# Mutating a minibinder against a bacterial amidohydrolase-related protein

The target was a bacterial amidohydrolase-related domain-containing protein, possibly a single domain of it, and the binder was a 77-residue minibinder.

Target sequence: MLVDLHCCLGEDLDVKSSSEDIITYMGKHNISKAVLSTLGKGFIHHFVEENQKILNLINLFQEKFIGFCSVNPWFDNSIDELRKRVVSDGFKGVVFNPSLQGFKVFSPLIEPLIDTCVLLKIPVYFYSGTSYYDLPLDMALLAKKYPQVNFVIGQMGTSDFWMDIEPSLQLAKNLYIETSVNPNTDLLKDVVYHFGPERIIFGTGYPYTDPEYELLKIKLCNFNKKEVDLIMHENAMRLLGY

Starting binder sequence: SFEYQKRKLLYLLKNGHNPNALISILYILRAMERKGRLSEPARYYFKKLTKAAKAGDERGIRYARKKLRKAVRKLRQ

Predicted starting complex, target first:
Amino acid sequence: MLVDLHCCLGEDLDVKSSSEDIITYMGKHNISKAVLSTLGKGFIHHFVEENQKILNLINLFQEKFIGFCSVNPWFDNSIDELRKRVVSDGFKGVVFNPSLQGFKVFSPLIEPLIDTCVLLKIPVYFYSGTSYYDLPLDMALLAKKYPQVNFVIGQMGTSDFWMDIEPSLQLAKNLYIETSVNPNTDLLKDVVYHFGPERIIFGTGYPYTDPEYELLKIKLCNFNKKEVDLIMHENAMRLLGY
Amino acid sequence: SFEYQKRKLLYLLKNGHNPNALISILYILRAMERKGRLSEPARYYFKKLTKAAKAGDERGIRYARKKLRKAVRKLRQ
């Protein structure tokens, strides 16, 4: 059973991701569940509409799709939207893109939304790797402040900040990494060795990546069966409350 | 930029023999393909590299990388 923690729905400049495209790659690679998120401009001021598009697909394909809603911390309706999507619509987490949304991840602006995540008992996924906005070490500071919430560093800090991943995981035990976009197999092996496989959650980052290569990346790490089962399935299901 | 990515790709094809490098090569090739920047020979050997990598075929990987290096040198923006 494979679970994809990070699958984007919609269009951006060079990419398009429809439900048909997603179902196709899931079938090709035996991926049982995908967590849907918005992408690109959907993080900015149209997050209500993008959350509704995700909800429609979750309702249509309940066995395949799980939703992470997006909200923009600069907007007054963000807390109400987050609460509605989790309580009424069954979304299982929240996703932020700090650089696109224009906020620093460790700052007062996001704290009312994280307080809401404490009450709702949902995880928080952050895109990572943009200087100033979404640094792995700042996510670790946030995770230390909110030990009741599980935080996911998306995309392994990317190529610019991957060296901060291990220090971040050392600082906060409620911090996890999601594997998409970063080709660094040695980092994945080092995290397993120093912190255990429980801190790593598989995601494709579709449509910005090719799921085929994201899967090949995990295969090339040469993990044992228990480690693979944790990374590819069990960690995601536990994070999502299943 | 195209010229930076081409230089990085050629460096990896020549010198990068670990799993990180293989995944990086595949990422760059897919990105270039999406932008219409791969010649027919480059696309052909990209497909061969992908197939060999998935099969764990080390000889096929080395062959496809050698051919890709030659094809990538000839690419123009």

Every structure and binding outcome described here was computed rather than measured.

The site combined target loops, including V181 to N184 and P207 to D210, with helical residues such as T185 and those between E212 and L220. From the binder's helix 2, P19 and I23 met a largely nonpolar patch, Y27 reached toward target E214 and K217, and R30 paired with target D210. Target Y213 was surrounded by binder L26, Y27 and R30, together with F46 and T50 of helix 3. Farther along helix 3, K54 formed a salt bridge with target E212.

Each step made one mutation in the current lead, the best design so far, and compared the variant with it. The starting binder was the first lead.

## Step 1: L26→V

Against the target, the L26→V variant was predicted to perform far worse than the current lead. In helix 2, leucine had packed against the ring of target Y213, whereas the valine variant could not be placed on the target with confidence. Valine is also hydrophobic, but it is shorter and branches next to the backbone, which suits helices less well. Lost reach or a less stable helix could explain the result, and the mutation was discarded.

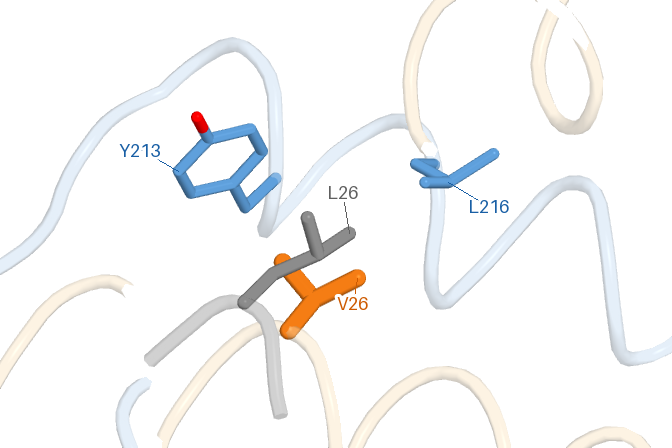
L26→V is shown with target Y213 and L216, with the old side chain in gray, the new one in orange and target residues in blue. Dashes in these pictures mark polar contacts in a single prediction; a bond that most other predictions lack is treated as absent in the text.

## Step 2: H17→Y

Introducing H17→Y into the binder left its predicted affinity about the same. Neither side chain made a lasting contact with the target from this loop position, so the larger ring apparently had nothing to engage. A salt bridge appeared elsewhere, between binder K35 and target D14, without an overall benefit. Histidine was retained.

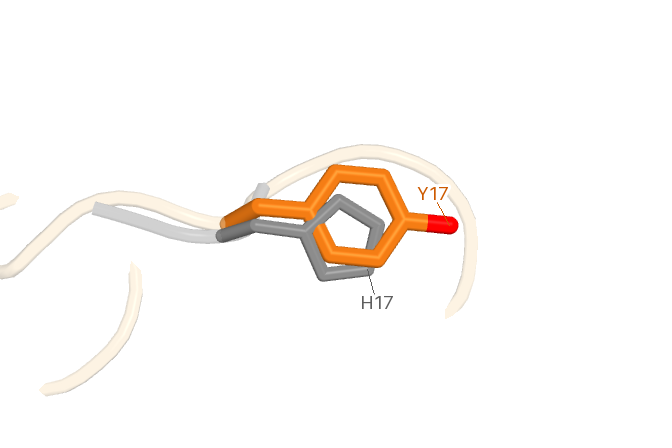
H17→Y is shown with no target residue near enough to draw.

## Step 3: N20→S

The N20→S change was predicted to help binding. In helix 2, asparagine had only grazed target P183, N184 and T185. Serine hydrogen-bonded to both the side chain and the backbone of T185, and the binder's own backbone at this position joined in the bonding. A smaller residue may have let this end of the helix settle against the target, although this step could not separate the effect of size from that of the hydroxyl. The variant became the current lead.

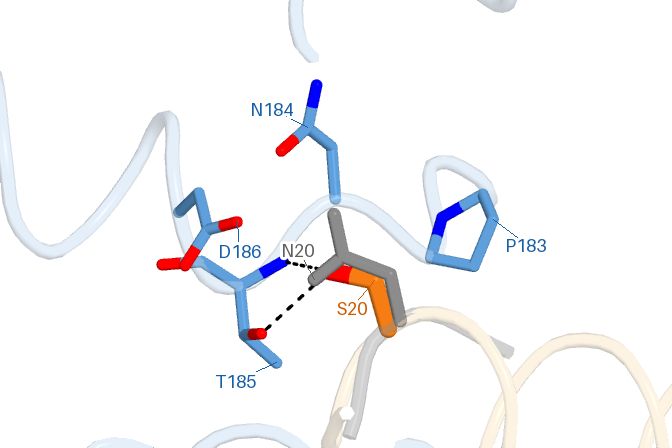
N20→S is shown beside target P183, N184, T185 and D186.

## Step 4: Y27→W

In this binder, Y27→W sharply reduced predicted binding. Tyrosine had packed against target V181, P183, Y213 and E214 while hydrogen-bonding to E214 and K217. Tryptophan kept V181 and Y213 and reached T209, but lost the hydrogen bonds and the packing on P183 and E214. A new bond from binder S20 to the backbone of target P183 did not compensate.

A tyrosine hydroxyl can both donate and accept hydrogen bonds, which suits a spot between an acid and a base. The bulkier indole of tryptophan has only a donor, placed differently, so both shape and polarity probably mattered. Tyrosine stayed.

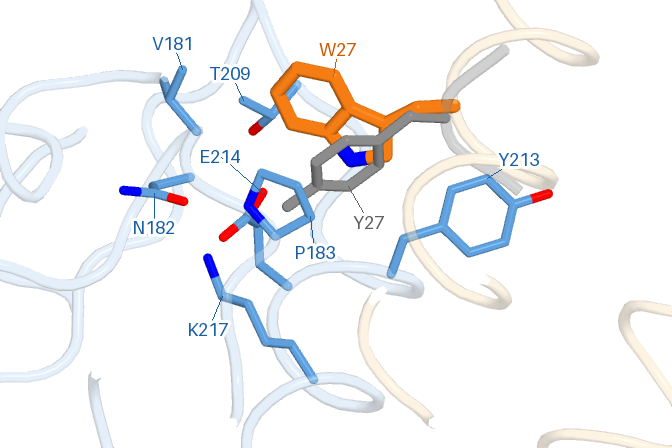
Y27→W is shown among target V181, N182, P183, T209, Y213, E214 and K217.

## Step 5: K54→E

The K54→E variant showed essentially unchanged binding in the prediction. Lysine had packed against target E212 and formed a salt bridge with it. Glutamate put a like charge near E212 instead, while the hydrogen bond from the binder backbone to target K219 survived. Tolerance of a full charge reversal suggested that this salt bridge contributed little, perhaps because water screened the charges. The current lead kept lysine.

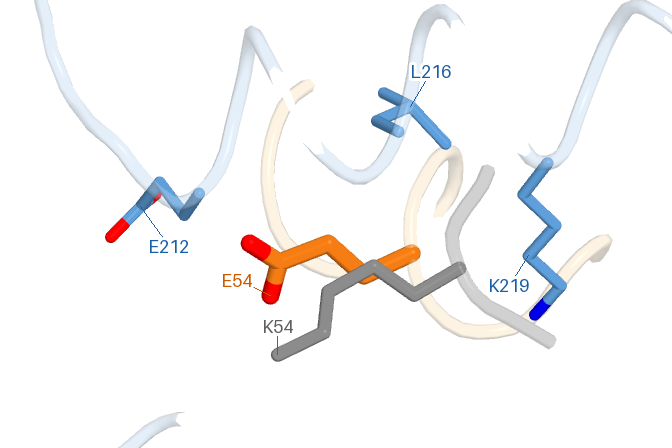
K54→E is shown with target E212, L216 and K219.

## Step 6: I23→E

The I23→E variant was predicted to perform much worse against the target than the current lead. Isoleucine had nestled among target P183, L216, K217 and L220, and with glutamate no reliable bound arrangement emerged. Burying a carboxylate on a mostly nonpolar surface means stripping away its water with little in return. That cost probably outweighed any attraction to K217, and the mutation was rejected.

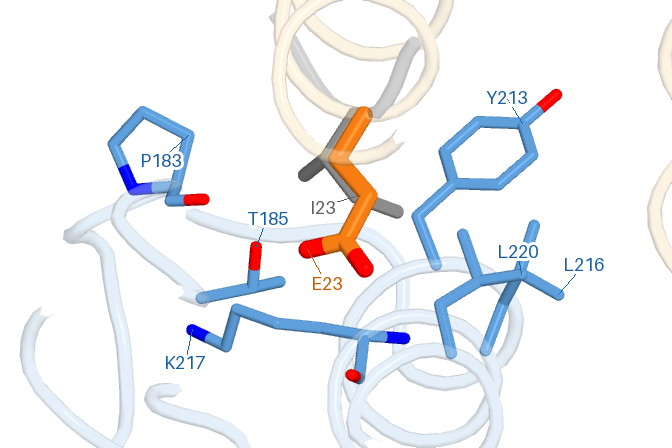
I23→E, overlaid on the earlier design's pose, is shown with target P183, T185, Y213, L216, K217 and L220.

## Step 7: S24→D

Introducing S24→D made no appreciable difference to the computed affinity. Serine in helix 2 had just brushed target P183, and aspartate packed against it. Proline offers no charged partner, so the acid had little to gain, but this position seemed to have room for a charge that its neighbour, position 23, could not accept. Serine was kept.

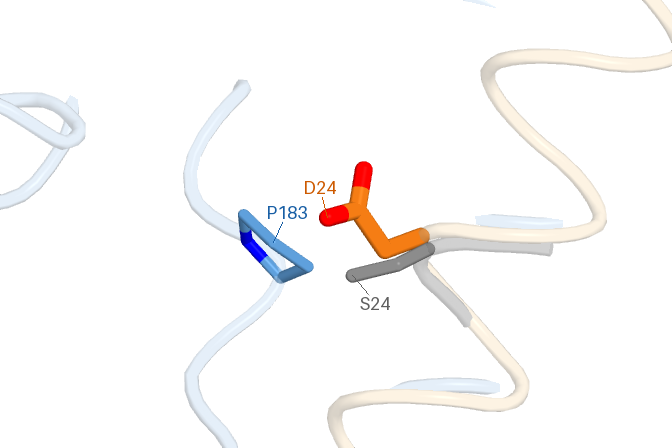
S24→D is shown next to target P183.

## Step 8: L22→M

The L22→M change was predicted to be neutral for binding. Both hydrophobic side chains made only glancing contact with target L220, consistent with a minor interface role for this helix 2 position. Elsewhere, binder T50 lost its hydrogen bond and packing with target Y213, which suggested that those contacts were dispensable. The mutation was not carried forward.

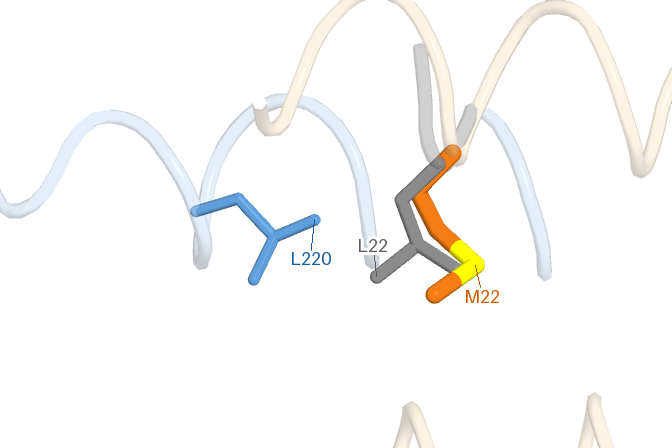
L22→M is shown near target L220.

## Step 9: A53→K

In this binder, A53→K greatly reduced predicted binding. Alanine in helix 3 had made only light contact with target L216, yet the lysine variant yielded no trustworthy complex. A small residue with little contact can still occupy a place where a large one will not fit. Lysine may have crowded L216 or brought its charge against a nonpolar surface near target K217. Alanine remained.

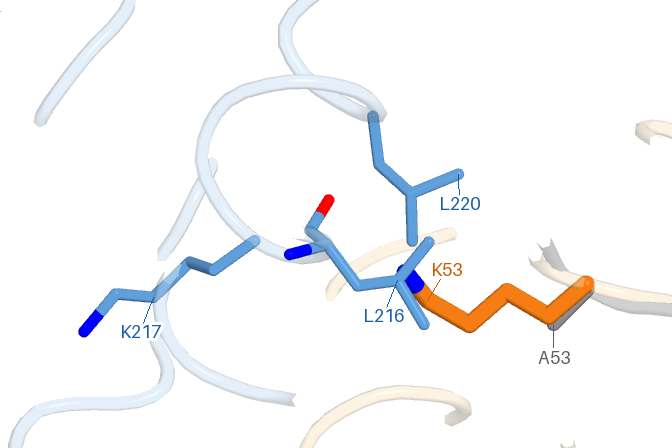
A53→K, overlaid on the earlier design's pose, is shown with target L216, K217 and L220.

## Step 10: P19→Q

The P19→Q variant showed about the same modelled binding as the current lead. Glutamine preserved proline's packing on target T185 and L220 and added hydrogen bonds to target K189 and the backbone of L220. Binder S20 lost its backbone bond to target T185 but gained a bond to the backbone of P183, and binder R30 gained packing on target D210. The new bonds may merely have replaced bonds to water or offset what was lost. Proline was retained.

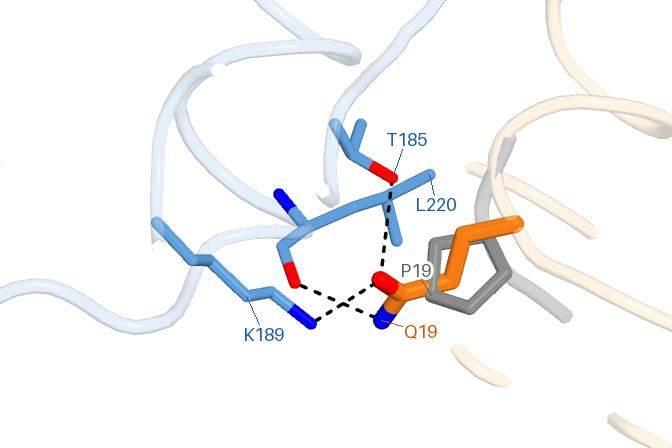
P19→Q is shown with target T185, K189 and L220.

## Step 11: R34→Q

Against the target, the R34→Q variant was predicted to perform on par with the current lead. Arginine in helix 2 had hydrogen-bonded to the backbone of target Y208 in the starting design, but in the current lead it only skimmed the loop from P207 to D210. Glutamine made no persistent contact.

Binder R30 also changed partners, giving up its salt bridge with target D210 and its hydrogen bond to Y213 for backbone bonds to Y208 and T209 and packing on T209. Binder T50 lost its hydrogen bond to Y213 too. This polar network appeared to have comparable alternative arrangements, and the mutation was set aside.

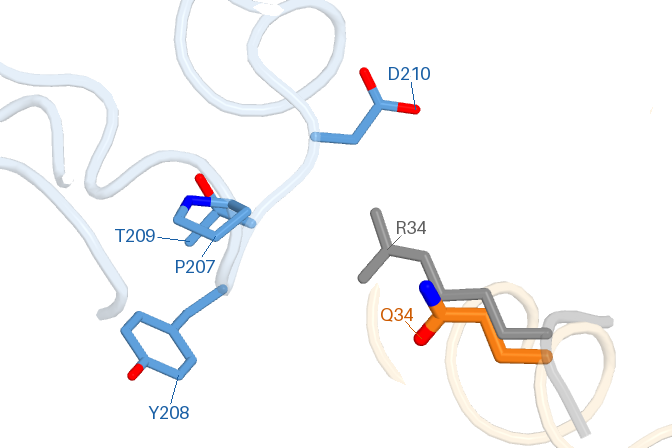
R34→Q is shown beside target P207, Y208, T209 and D210.

## Step 12: R34→K

Introducing R34→K likewise left the predicted affinity about where it was. Lysine kept the positive charge but grazed only target P207, where arginine had skimmed the loop through D210. With arginine, glutamine and lysine all faring alike, neither the charge nor the guanidinium group seemed important here. Arginine stayed.

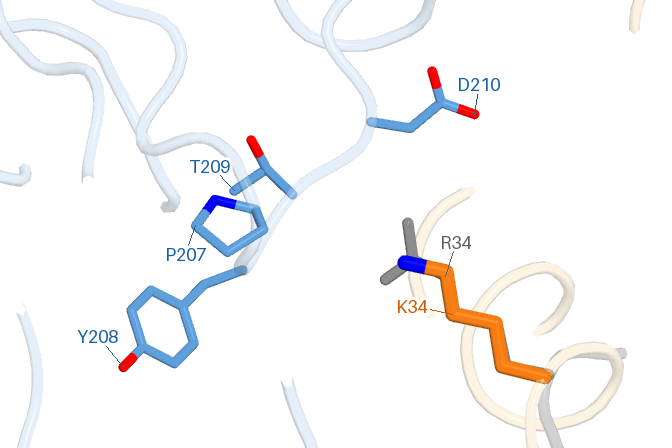
R34→K is shown beside target P207, Y208, T209 and D210.

## Step 13: A53→S

The A53→S change was neutral for computed binding. Serine touched target L216 as lightly as alanine had. Read alongside the lysine result, this suggested that the position could accept a small polar group, and that length, charge or both had caused the earlier loss. The current lead kept alanine.

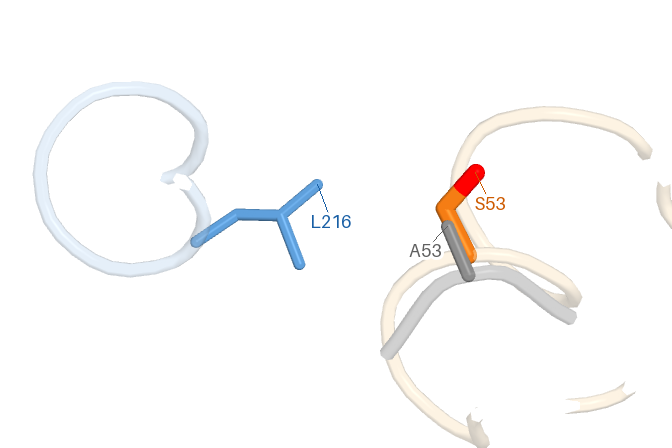
A53→S is shown next to target L216.

## Step 14: S20→G

In this binder, S20→G did not noticeably alter predicted binding. Glycine lost the side-chain hydrogen bonds to target T185 but kept the bond made by the binder backbone. This refined the reading of step 3: since the hydroxyl was dispensable, the advantage over asparagine more likely came from small size and a close backbone approach. Serine remained in place.

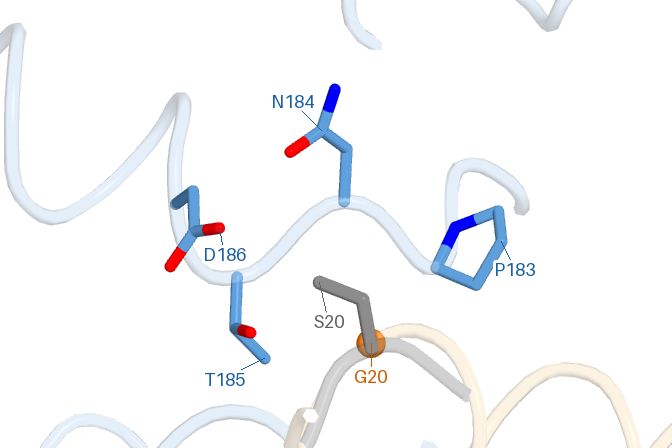
S20→G is shown beside target P183, N184, T185 and D186.

## Step 15: L26→Q

The L26→Q variant showed greatly reduced binding in the prediction. Where leucine had packed against target Y213, glutamine left the binder without a dependable docked position. Glutamine has ample reach and suits helices, but it ends in a polar amide. Together with the valine result, this implied a need for both nonpolar character and leucine-like shape. The mutation was discarded.

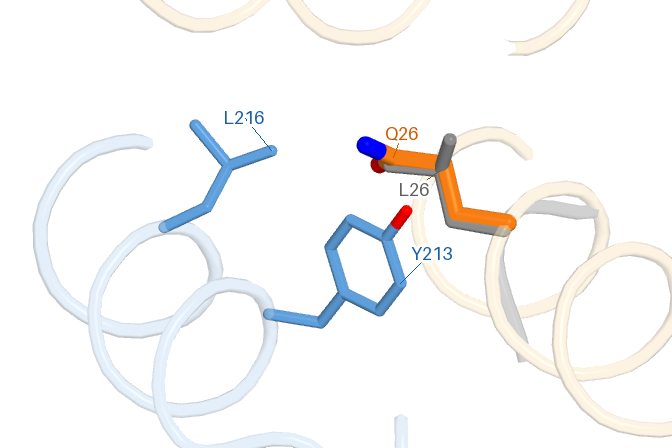
L26→Q, overlaid on the earlier design's pose, is shown with target Y213 and L216.

## Step 16: K48→A

Against the target, the K48→A variant was predicted to perform better than the current lead. Neither lysine nor alanine at this helix 3 position made a stable contact with the target, so the contacts did not explain the gain. Alanine favors helices, and removing a charge may have eased repulsion within this lysine- and arginine-rich binder, but both ideas remained conjecture. The variant became the current lead.

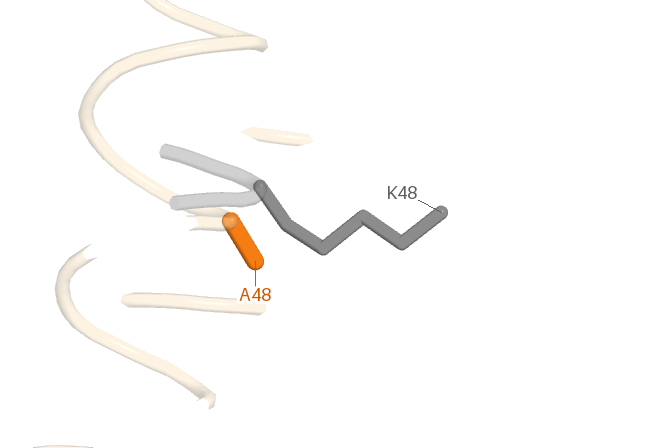
K48→A is shown with no target residue near enough to draw.

## Step 17: S24→A

Introducing S24→A left the modelled affinity essentially unchanged. In the current lead serine now packed against target P183, and alanine did the same. As aspartate had also been tolerated, this contact seemed to require no particular polar group. Serine was retained.

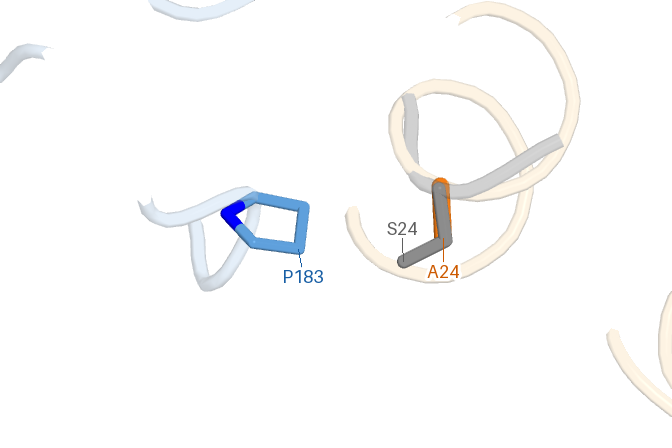
S24→A is shown next to target P183.

## Step 18: P19→N

The P19→N change was predicted to be neutral for binding. Asparagine maintained the packing on target T185 and L220 and added a hydrogen bond to the backbone of L220. As with glutamine, the packing survived and extra polar contact brought no evident advantage. Proline stayed.

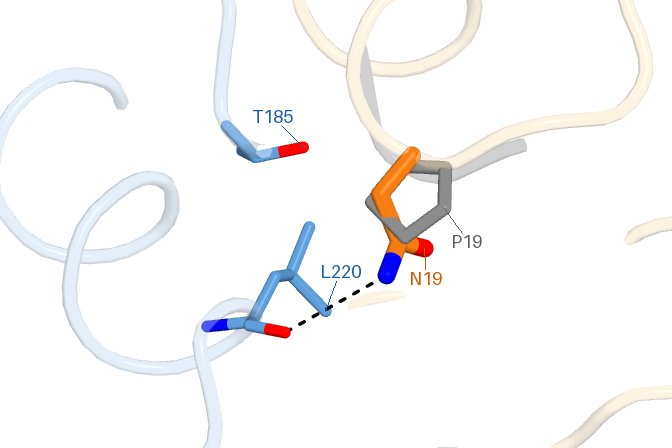
P19→N is shown with target T185 and L220.

## The final design

The best design carried N20→S and K48→A. It was predicted to bind better than the starting binder, and its interface was modelled with confidence. It kept the original packing around target Y213 and included the hydrogen bonds from binder S20 to target T185 and a salt bridge from binder K35 to target D14.

Final binder sequence: SFEYQKRKLLYLLKNGHNPSALISILYILRAMERKGRLSEPARYYFKALTKAAKAGDERGIRYARKKLRKAVRKLRQ

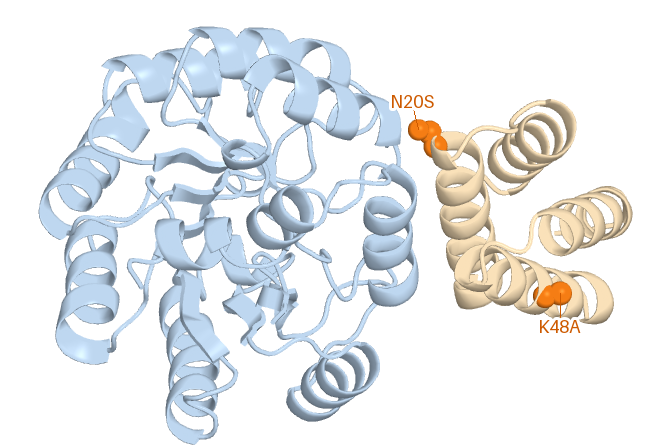
The final complex is shown with the target in pale blue, the binder in pale orange and the side chains that differ from the start as orange spheres.

## What the target wants from a binder

The predictions favored an interface carried by binder positions 23, 26 and 27 on helix 2. Position 23 called for a hydrophobic side chain such as isoleucine among target P183, L216, K217 and L220. Position 26 called for leucine against target Y213, and position 27 for tyrosine, combining ring packing with hydrogen bonds to target E214 and K217. Binder R30 and F46 also bordered Y213, but neither was mutated.

Around this core, the models preferred small residues: serine or glycine at position 20 beside target T185, and alanine or serine at position 53 beside target L216. Alanine was favored over lysine at position 48, away from the target. Positions 17, 19, 22, 24, 34 and 54 tolerated the substitutions tried, and extra hydrogen bonds or salt bridges were a poor guide to predicted improvement.

The changes to avoid, according to the predictions, were an acid at position 23, a shorter or polar residue at 26, tryptophan at 27 and a long, charged side chain at 53.